Interviewer: The starting design is a 66-residue minibinder against an Actinomyces protein with a type VII secretion EssD-like domain.

Binder: MRKLKQLPGNNIDSPPDVPEKAILLEEKEDEDGVRVWVIEHTYPDGYKVTIEIPVEEATNFYRIEE

Target: MTGEYNPDLRNPLPNATYTVDGRFHYTTDGWARTVRLEVDRFDIVGDAFRSRAGHIQSKVNKYGSDLVAGTNKKYEGGHIVGHQFGGPPEEINMVAMLKEVNQNPRHNTMESYKKFEQEVADNPDGFNNLVIEFQYPDPVDPTKLTKTERVPEKFEVKWTDAAGEADSRPFENLPPQKQVGVN

Predicted starting complex, target first:
Amino acid sequence: MTGEYNPDLRNPLPNATYTVDGRFHYTTDGWARTVRLEVDRFDIVGDAFRSRAGHIQSKVNKYGSDLVAGTNKKYEGGHIVGHQFGGPPEEINMVAMLKEVNQNPRHNTMESYKKFEQEVADNPDGFNNLVIEFQYPDPVDPTKLTKTERVPEKFEVKWTDAAGEADSRPFENLPPQKQVGVN
Amino acid sequence: MRKLKQLPGNNIDSPPDVPEKAILLEEKEDEDGVRVWVIEHTYPDGYKVTIEIPVEEATNFYRIEE
């Protein structure tokens, strides 16, 4: 049987570097979590990129469910490299992001990753040699990673601007802890 | 070019996907002197990716076909 592969279940290898389209370089850790993306530029590409079924995004959507259980917060499967820049639809290019990190907030009082991507799309020459690094919790049991442990706690984008200067932007990805008064 | 047979992996929570073809393109050393395999995966829809992975990890997931 030659058709065993199921693209809706694509999982990356651990401790590997993936090069997609000769452009996007992803690094995985020993638990096959994407810890780093490198790309020269986020240039806008056309809509020729092949759409994948939503099963992969649905899988990633669920990684953060327990972190926000009983709250009004939500995690979503967010593309590391957005579709407008040619980012692939596979899990290597997705992380669970808080909705307010993954989308533009209605009041725009917080810096979101989608807003960052819009800034890049508006001025791509100002964002060169991009590196994104993701920080995850240490697994409690190193032999068995939980869904929650696949959610990055924060990530940071670094780049070189049009003047050749280094710049960066961090993104917090954990919900604010609910404060409980003991008075 | 040497063909690779992908083995069932002992992944933390699921095995890696099995491509239709896996080809060993080259073996090289990375900048720290670690031996790595450069592998091309081709999937049934024609999608291709290139993977660099240390040989010690790679032999958990691949076997060279003769």

How does it sit?

Designer: Its fourth strand pairs with a target strand, binder Thr50 and Glu52 making backbone hydrogen bonds to target Thr19 and Thr17. Binder Pro16, Ile51, Ile53, Phe61 and Tyr62 gather around target Leu13, while a binder loop reaches target Arg10 and Asn11. These structures are computed, so every binding effect is a prediction, not a measurement.

Interviewer: Does the design with V18T and D45S bind better or worse than the start, our reference?

Designer: Worse; predicted binding drops. Neither binder loop position has a steady target contact before or after, so the contacts don't explain the loss.

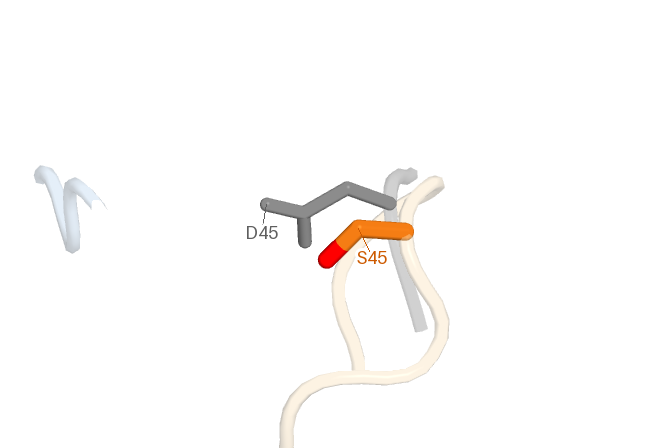
D45S, with the old binder laid onto the new pose, the old side chain gray and the new orange; target residues, otherwise blue, are too distant to appear. Dashes in these pictures mark polar contacts in a single prediction; only those that persist from model to model count as bonds in the text.

Interviewer: Any binding benefit from I12T with V49R?

Designer: None. The pair is a large predicted liability, with no reliable placement on the target. In the reference, binder Ile12 rests against target Trp31, and binder Val49 against target Tyr18. Polar or charged replacements may suit those aromatic surfaces poorly.

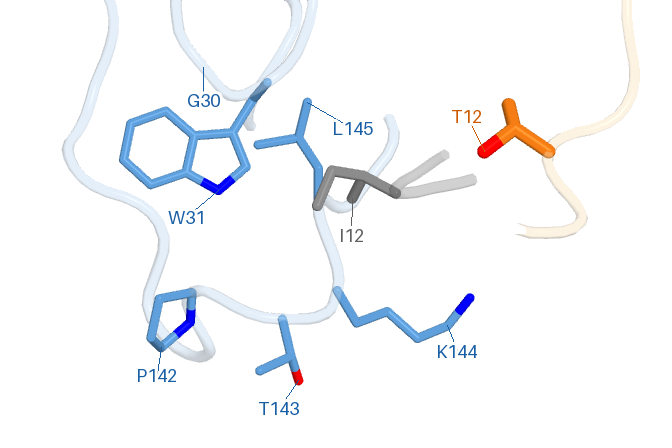
I12T laid onto the reference pose, near target Gly30, Trp31 and Leu145.

Interviewer: Would P16E, Y47F and V49R make the binder better?

Designer: Probably not; it looks far worse, and its pose is uncertain. Charges replace binder Pro16 and Val49, which cover target Leu13 and Tyr18 in the reference. Burying charge is a plausible cost, though I can't separate the substitutions.

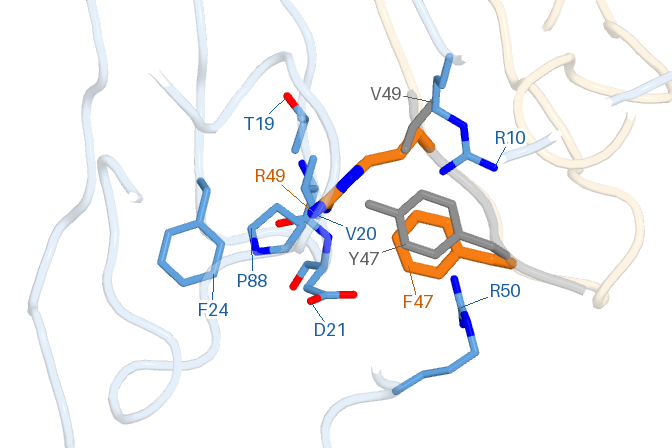
Y47F and V49R laid onto the reference pose, near target Thr19, Val20, Asp21 and Arg50.

Interviewer: Judge D17Q, I51T and I53V: does binding drop?

Designer: Yes, predicted binding drops steeply, and no dependable pose emerges. Glutamine cannot keep binder Asp17's salt bridge to target Arg10, and both isoleucines beside target Leu13 become smaller, probably loosening that hydrophobic cluster.

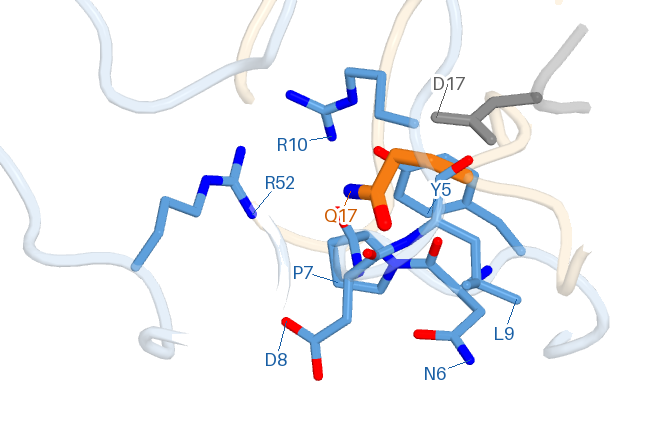
D17Q laid onto the reference pose, near target Asp8, Leu9 and Arg10.

Interviewer: Is binding lower or higher after I51F, I53E and Y62F?

Designer: Much lower in the prediction, with the placement unresolved. All three original side chains touch target Leu13. A carboxylate there, or a bulky ring at binder position 51, could disrupt the fit.

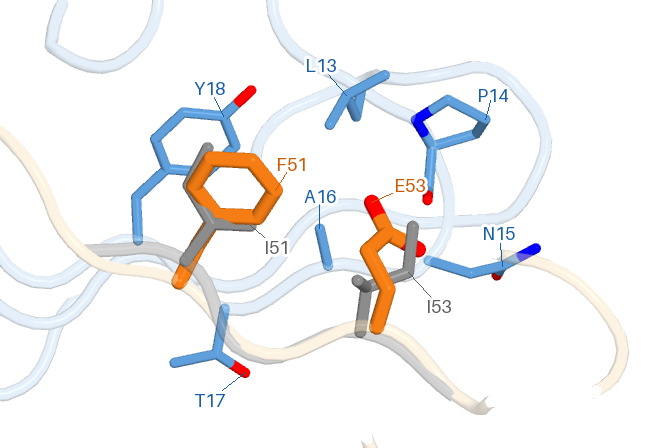
I53E and I51F laid onto the reference pose, near target Leu13, Ala16 and Tyr18.

Interviewer: Is binding diminished with Y43F and D45N?

Designer: Yes, it is predicted to be diminished. Binder Phe43 gains contact with target Asn6, and binder Asn45 grazes target Thr2, where the originals have no steady partners. Those additions don't account for the decline.

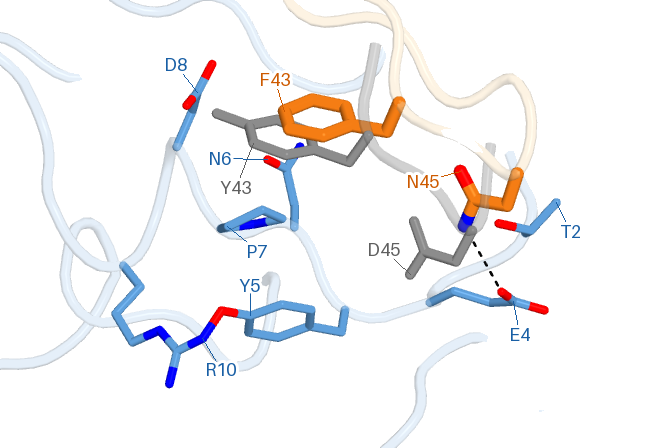
Y43F and D45N, near target Thr2, Asn6 and Asp8.

Interviewer: Suppose I order Y47E with I53T. Better or worse than the reference?

Designer: Far worse for predicted binding, without a trustworthy pose. Binder Tyr47 only brushes target Val20 and Arg50 in the reference, while binder Ile53 sits against target Leu13 and Ala16. Threonine may be too small and polar for that patch, and the glutamate may also contribute.

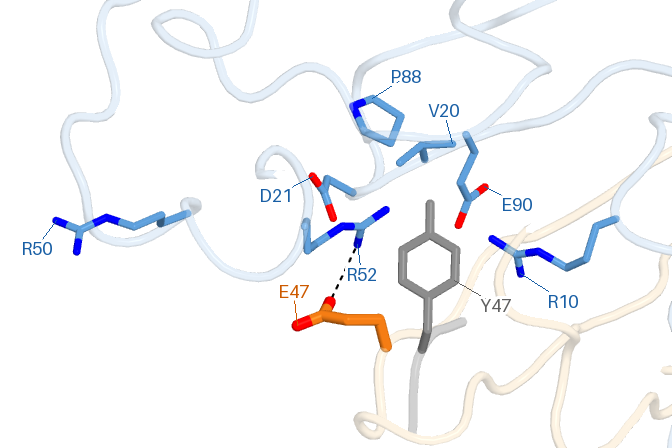
Y47E, near target Val20, Asp21 and Arg50.

Interviewer: Any benefit from I12T, D17L and Y47R?

Designer: None; together they're a predicted liability. They replace the isoleucine against target Trp31, remove the charge paired with target Arg10, and put arginine near target Arg50. The new pose is too uncertain to say which matters.

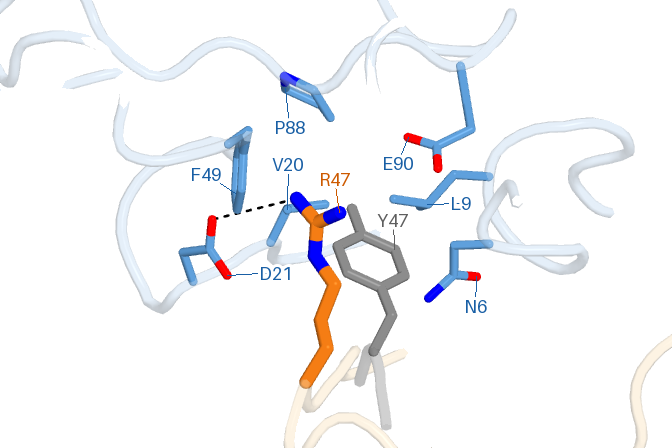
Y47R, near target Leu9, Val20 and Asp21.

Interviewer: Would V18A and I53M improve the binder?

Designer: Probably not; predicted binding looks unchanged. Binder Ala18 just reaches target Pro7, and binder Met53 keeps isoleucine's contacts with target Leu13 and Ala16. That patch seems to accept another sizeable hydrophobic side chain.

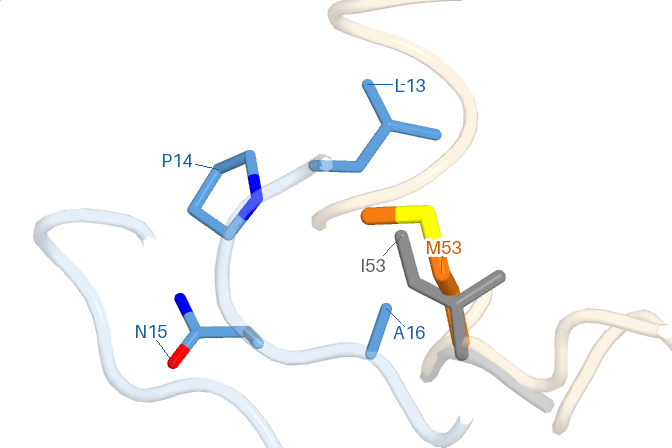
I53M, near target Leu13, Pro14 and Ala16.

Interviewer: Judge I12T, S14D and Y47F: does binding fall?

Designer: No, it holds steady in the prediction. The binder loses its contact with target Trp31 and a hydrogen bond to target Asn11, while its Phe47 settles against target Asn6 and Leu9. Either the losses are minor or the gain offsets them. This makes V49R the likelier problem in its earlier pairing with I12T.

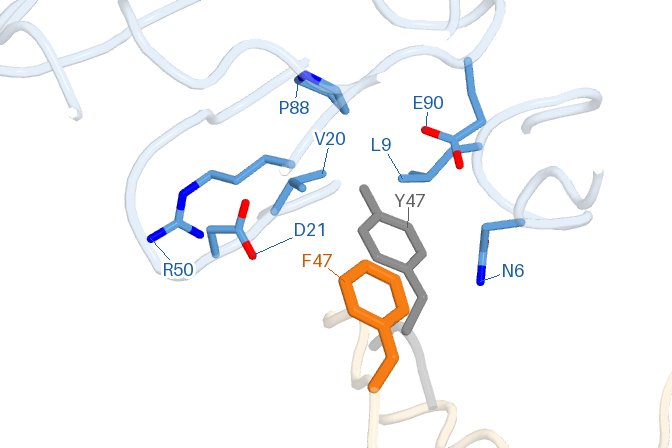
Y47F, near target Asn6, Leu9 and Val20.

Interviewer: Is binding lower or higher after D17L and V18T?

Designer: Higher, as modelled, and this design becomes the reference. The pose shifts: binder Leu17 lies against target Asp8, giving up aspartate's salt bridge and hydrogen bonds at target Arg10 and Asn11. Binder Thr18 now grazes target Pro7. Exposed salt bridges compete with water, so this one may be worth less than the new seating. Each substitution also appears in an earlier, worse design, so context seems to matter.

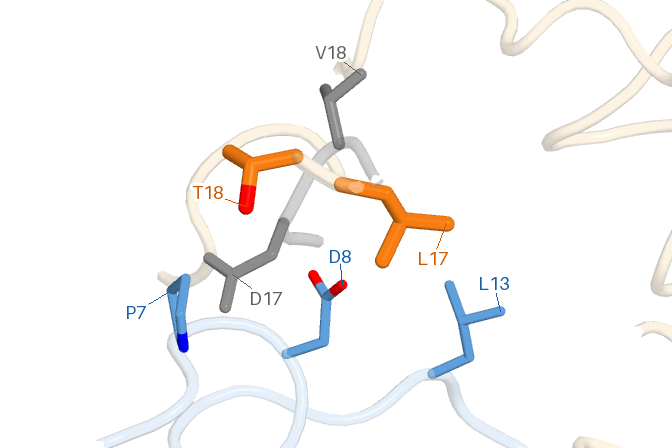
D17L and V18T, with the old binder laid onto the new pose, near target Pro7, Asp8 and Leu13.

Interviewer: Is binding diminished on adding P8L, P19A and F61Y?

Designer: No; predicted binding is greatly enhanced, and all three carry forward into the reference. Locally, little changes. Binder Leu8 has no steady contact, binder Ala19 still skims target Asp8, and binder Tyr61 covers target Leu13 and Pro14 as phenylalanine does. But binder Thr18 now nestles against target Pro7 and hydrogen-bonds to target Asp8, including through the backbone. Proline restricts the backbone, so replacing the one next door may let the loop settle, though no substitution is isolated here.

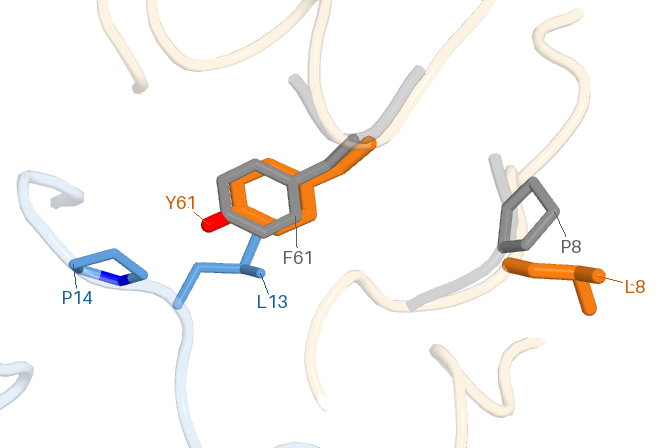
F61Y and P8L, with target Leu13 and Pro14.

Interviewer: Does T18K with I51F bind better or worse than this reference?

Designer: Far worse; computed binding plunges. Binder Lys18 touches target Met1 and Pro7 but loses the hydrogen bonds to target Asp8. Binder Phe51 keeps target Tyr18 and, with binder Ile53, reaches target Leu13, while binder Leu17 loses its contact there. Lost bonds, crowding or both could be responsible.

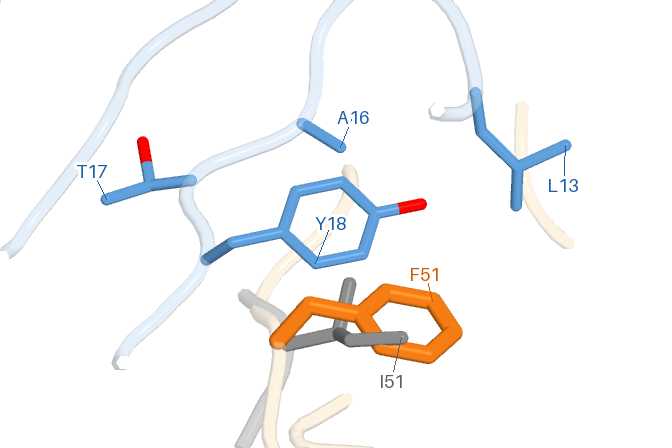
I51F, near target Leu13, Ala16 and Tyr18.

Interviewer: Any benefit from I39A and Y47E?

Designer: None. They're a severe predicted liability, leaving no convincing pose. In the current reference, binder Tyr47 touches and hydrogen-bonds to target Asp21, which glutamate would probably repel. Binder Ile39 has no steady target contact, but shrinking it might weaken the fold.

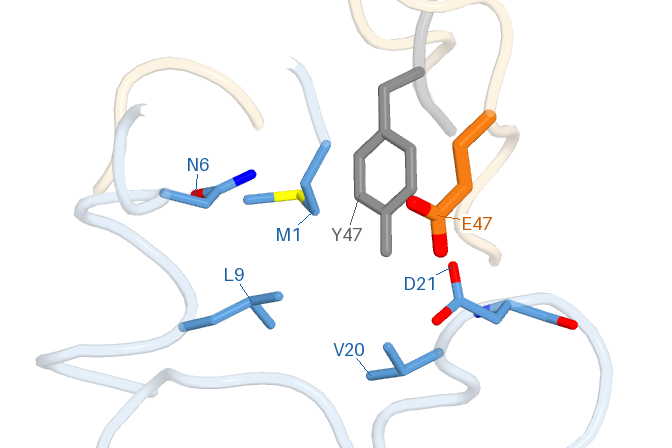
Y47E laid onto the reference pose, near target Leu9, Val20 and Asp21.

Interviewer: Would T18Y and E57S make it better?

Designer: Probably not; the prediction is about the same. Binder Tyr18 loses one hydrogen bond to target Asp8 but keeps the backbone one, and lies across target Pro7 and Asp8. Binder Ser57 gives up glutamate's hydrogen bond to target Asn15. Those bonds may be dispensable, or the ring may compensate.

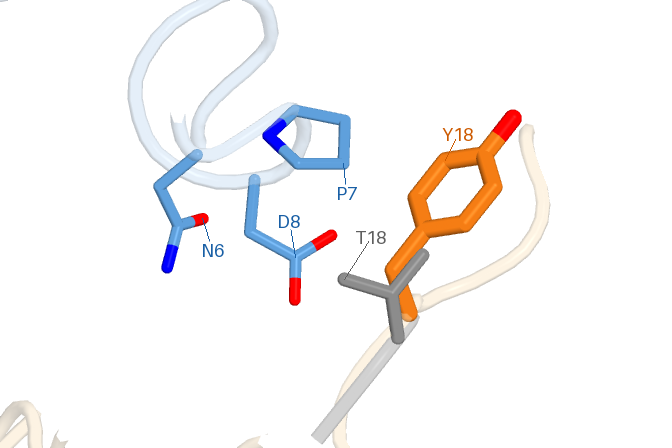
T18Y, near target Asn6, Pro7 and Asp8.

Interviewer: Judge D45E with Y62W: does binding drop?

Designer: Yes, it is expected to drop sharply. Binder Glu45 trades contact with target Thr2 for a hydrogen bond to target Met1's backbone, and binder Trp62 presses on target Leu13, which tyrosine only brushes. Meanwhile binder Leu17 leaves that leucine, and binder Thr18 loses target Pro7 and its backbone bond to target Asp8. The larger residues may unseat the loop.

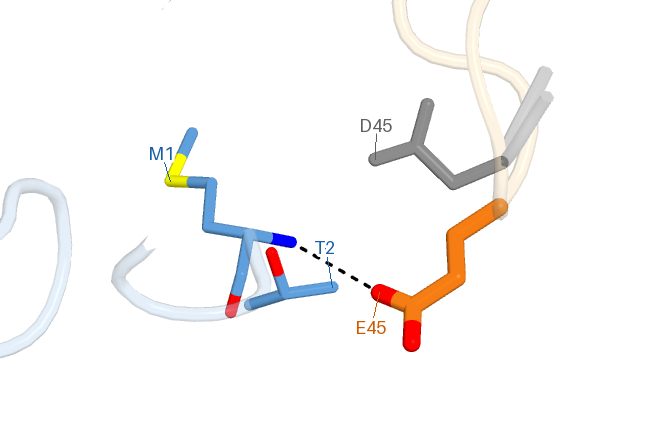
D45E, near target Met1 and Thr2.

Interviewer: Is binding lower or higher after Y43T, Y47M and E52K?

Designer: Far lower, as computed. The pose shifts, and the binder tyrosines' hydrogen bonds to target Asp8 and Asp21 disappear, along with loop contacts from binder Leu17 and Thr18. Binder Met47 finds target Val20, Arg50 and Pro88, binder Lys52 keeps the strand pairing, and binder Lys48 extends it. Pairing alone apparently isn't enough.

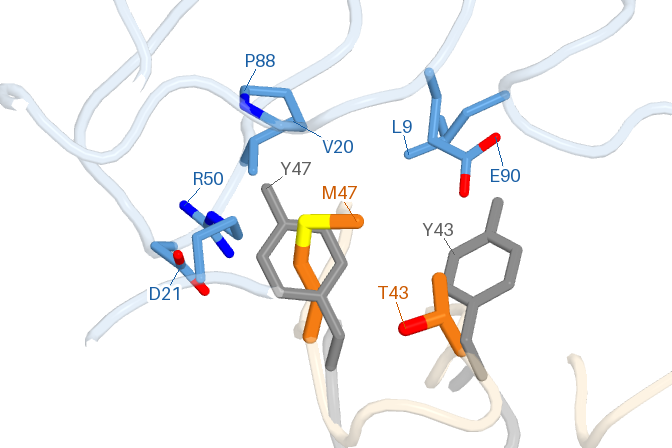
Y47M and Y43T, with the old binder laid onto the new pose, near target Val20, Asp21, Arg50 and Pro88.

Interviewer: Is binding diminished with T18Y and V49Y?

Designer: Yes, predicted binding is greatly diminished. Binder Tyr18 makes the same contacts as in its neutral pairing with E57S, so suspicion falls on binder Tyr49. It touches target Leu9 and Tyr18 just as valine does, so the contacts give no explanation, but the ring may be too bulky.

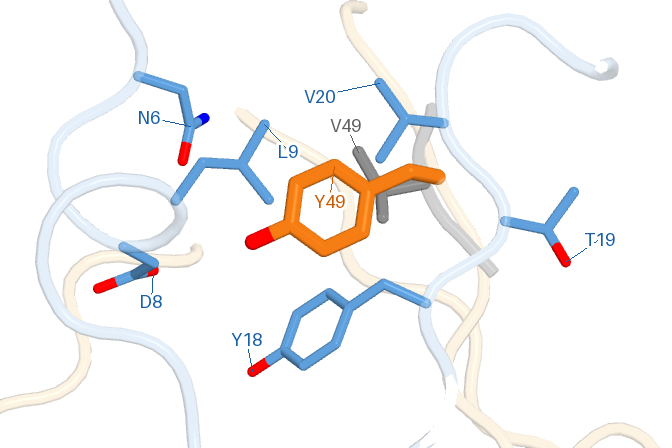
V49Y, near target Leu9, Tyr18 and Val20.

Interviewer: Which design ranks highest overall?

Designer: The one carrying P8L, D17L, V18T, P19A and F61Y, predicted to bind far better than the start, with a confidently modelled interface.

Its sequence: MRKLKQLLGNNIDSPPLTAEKAILLEEKEDEDGVRVWVIEHTYPDGYKVTIEIPVEEATNYYRIEE

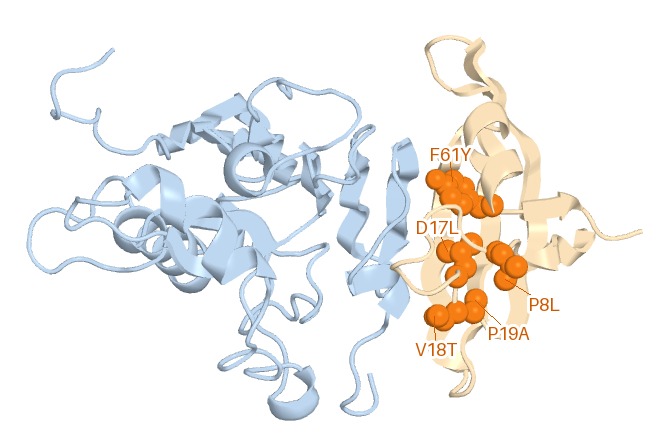
The whole final complex, target pale blue and binder pale orange, with side chains that differ from the start as orange spheres.

Interviewer: What does this target want from a binder?

Designer: The predictions favor a paired strand, with the backbones of binder Thr50 and Glu52 against target Thr19 and Thr17. Alongside it, they favor aliphatic side chains at binder positions 49, 51 and 53, covering target Leu9, Tyr18 and Ala16, with methionine tolerated at 53. Binder Leu17 and an aromatic ring at 61 flank target Leu13.

They also favor binder tyrosines at 43 and 47, hydrogen-bonding to target Asp8 and Asp21, and a loop that holds binder position 18 against target Pro7 with a backbone bond to target Asp8. Threonine or tyrosine can fill that role.

Because the substitutions come in groups, the cautions are inferences: avoid charge at binder position 47, polar residues or bulky rings at 49, 51 and 53, and new contacts that come at the expense of that loop.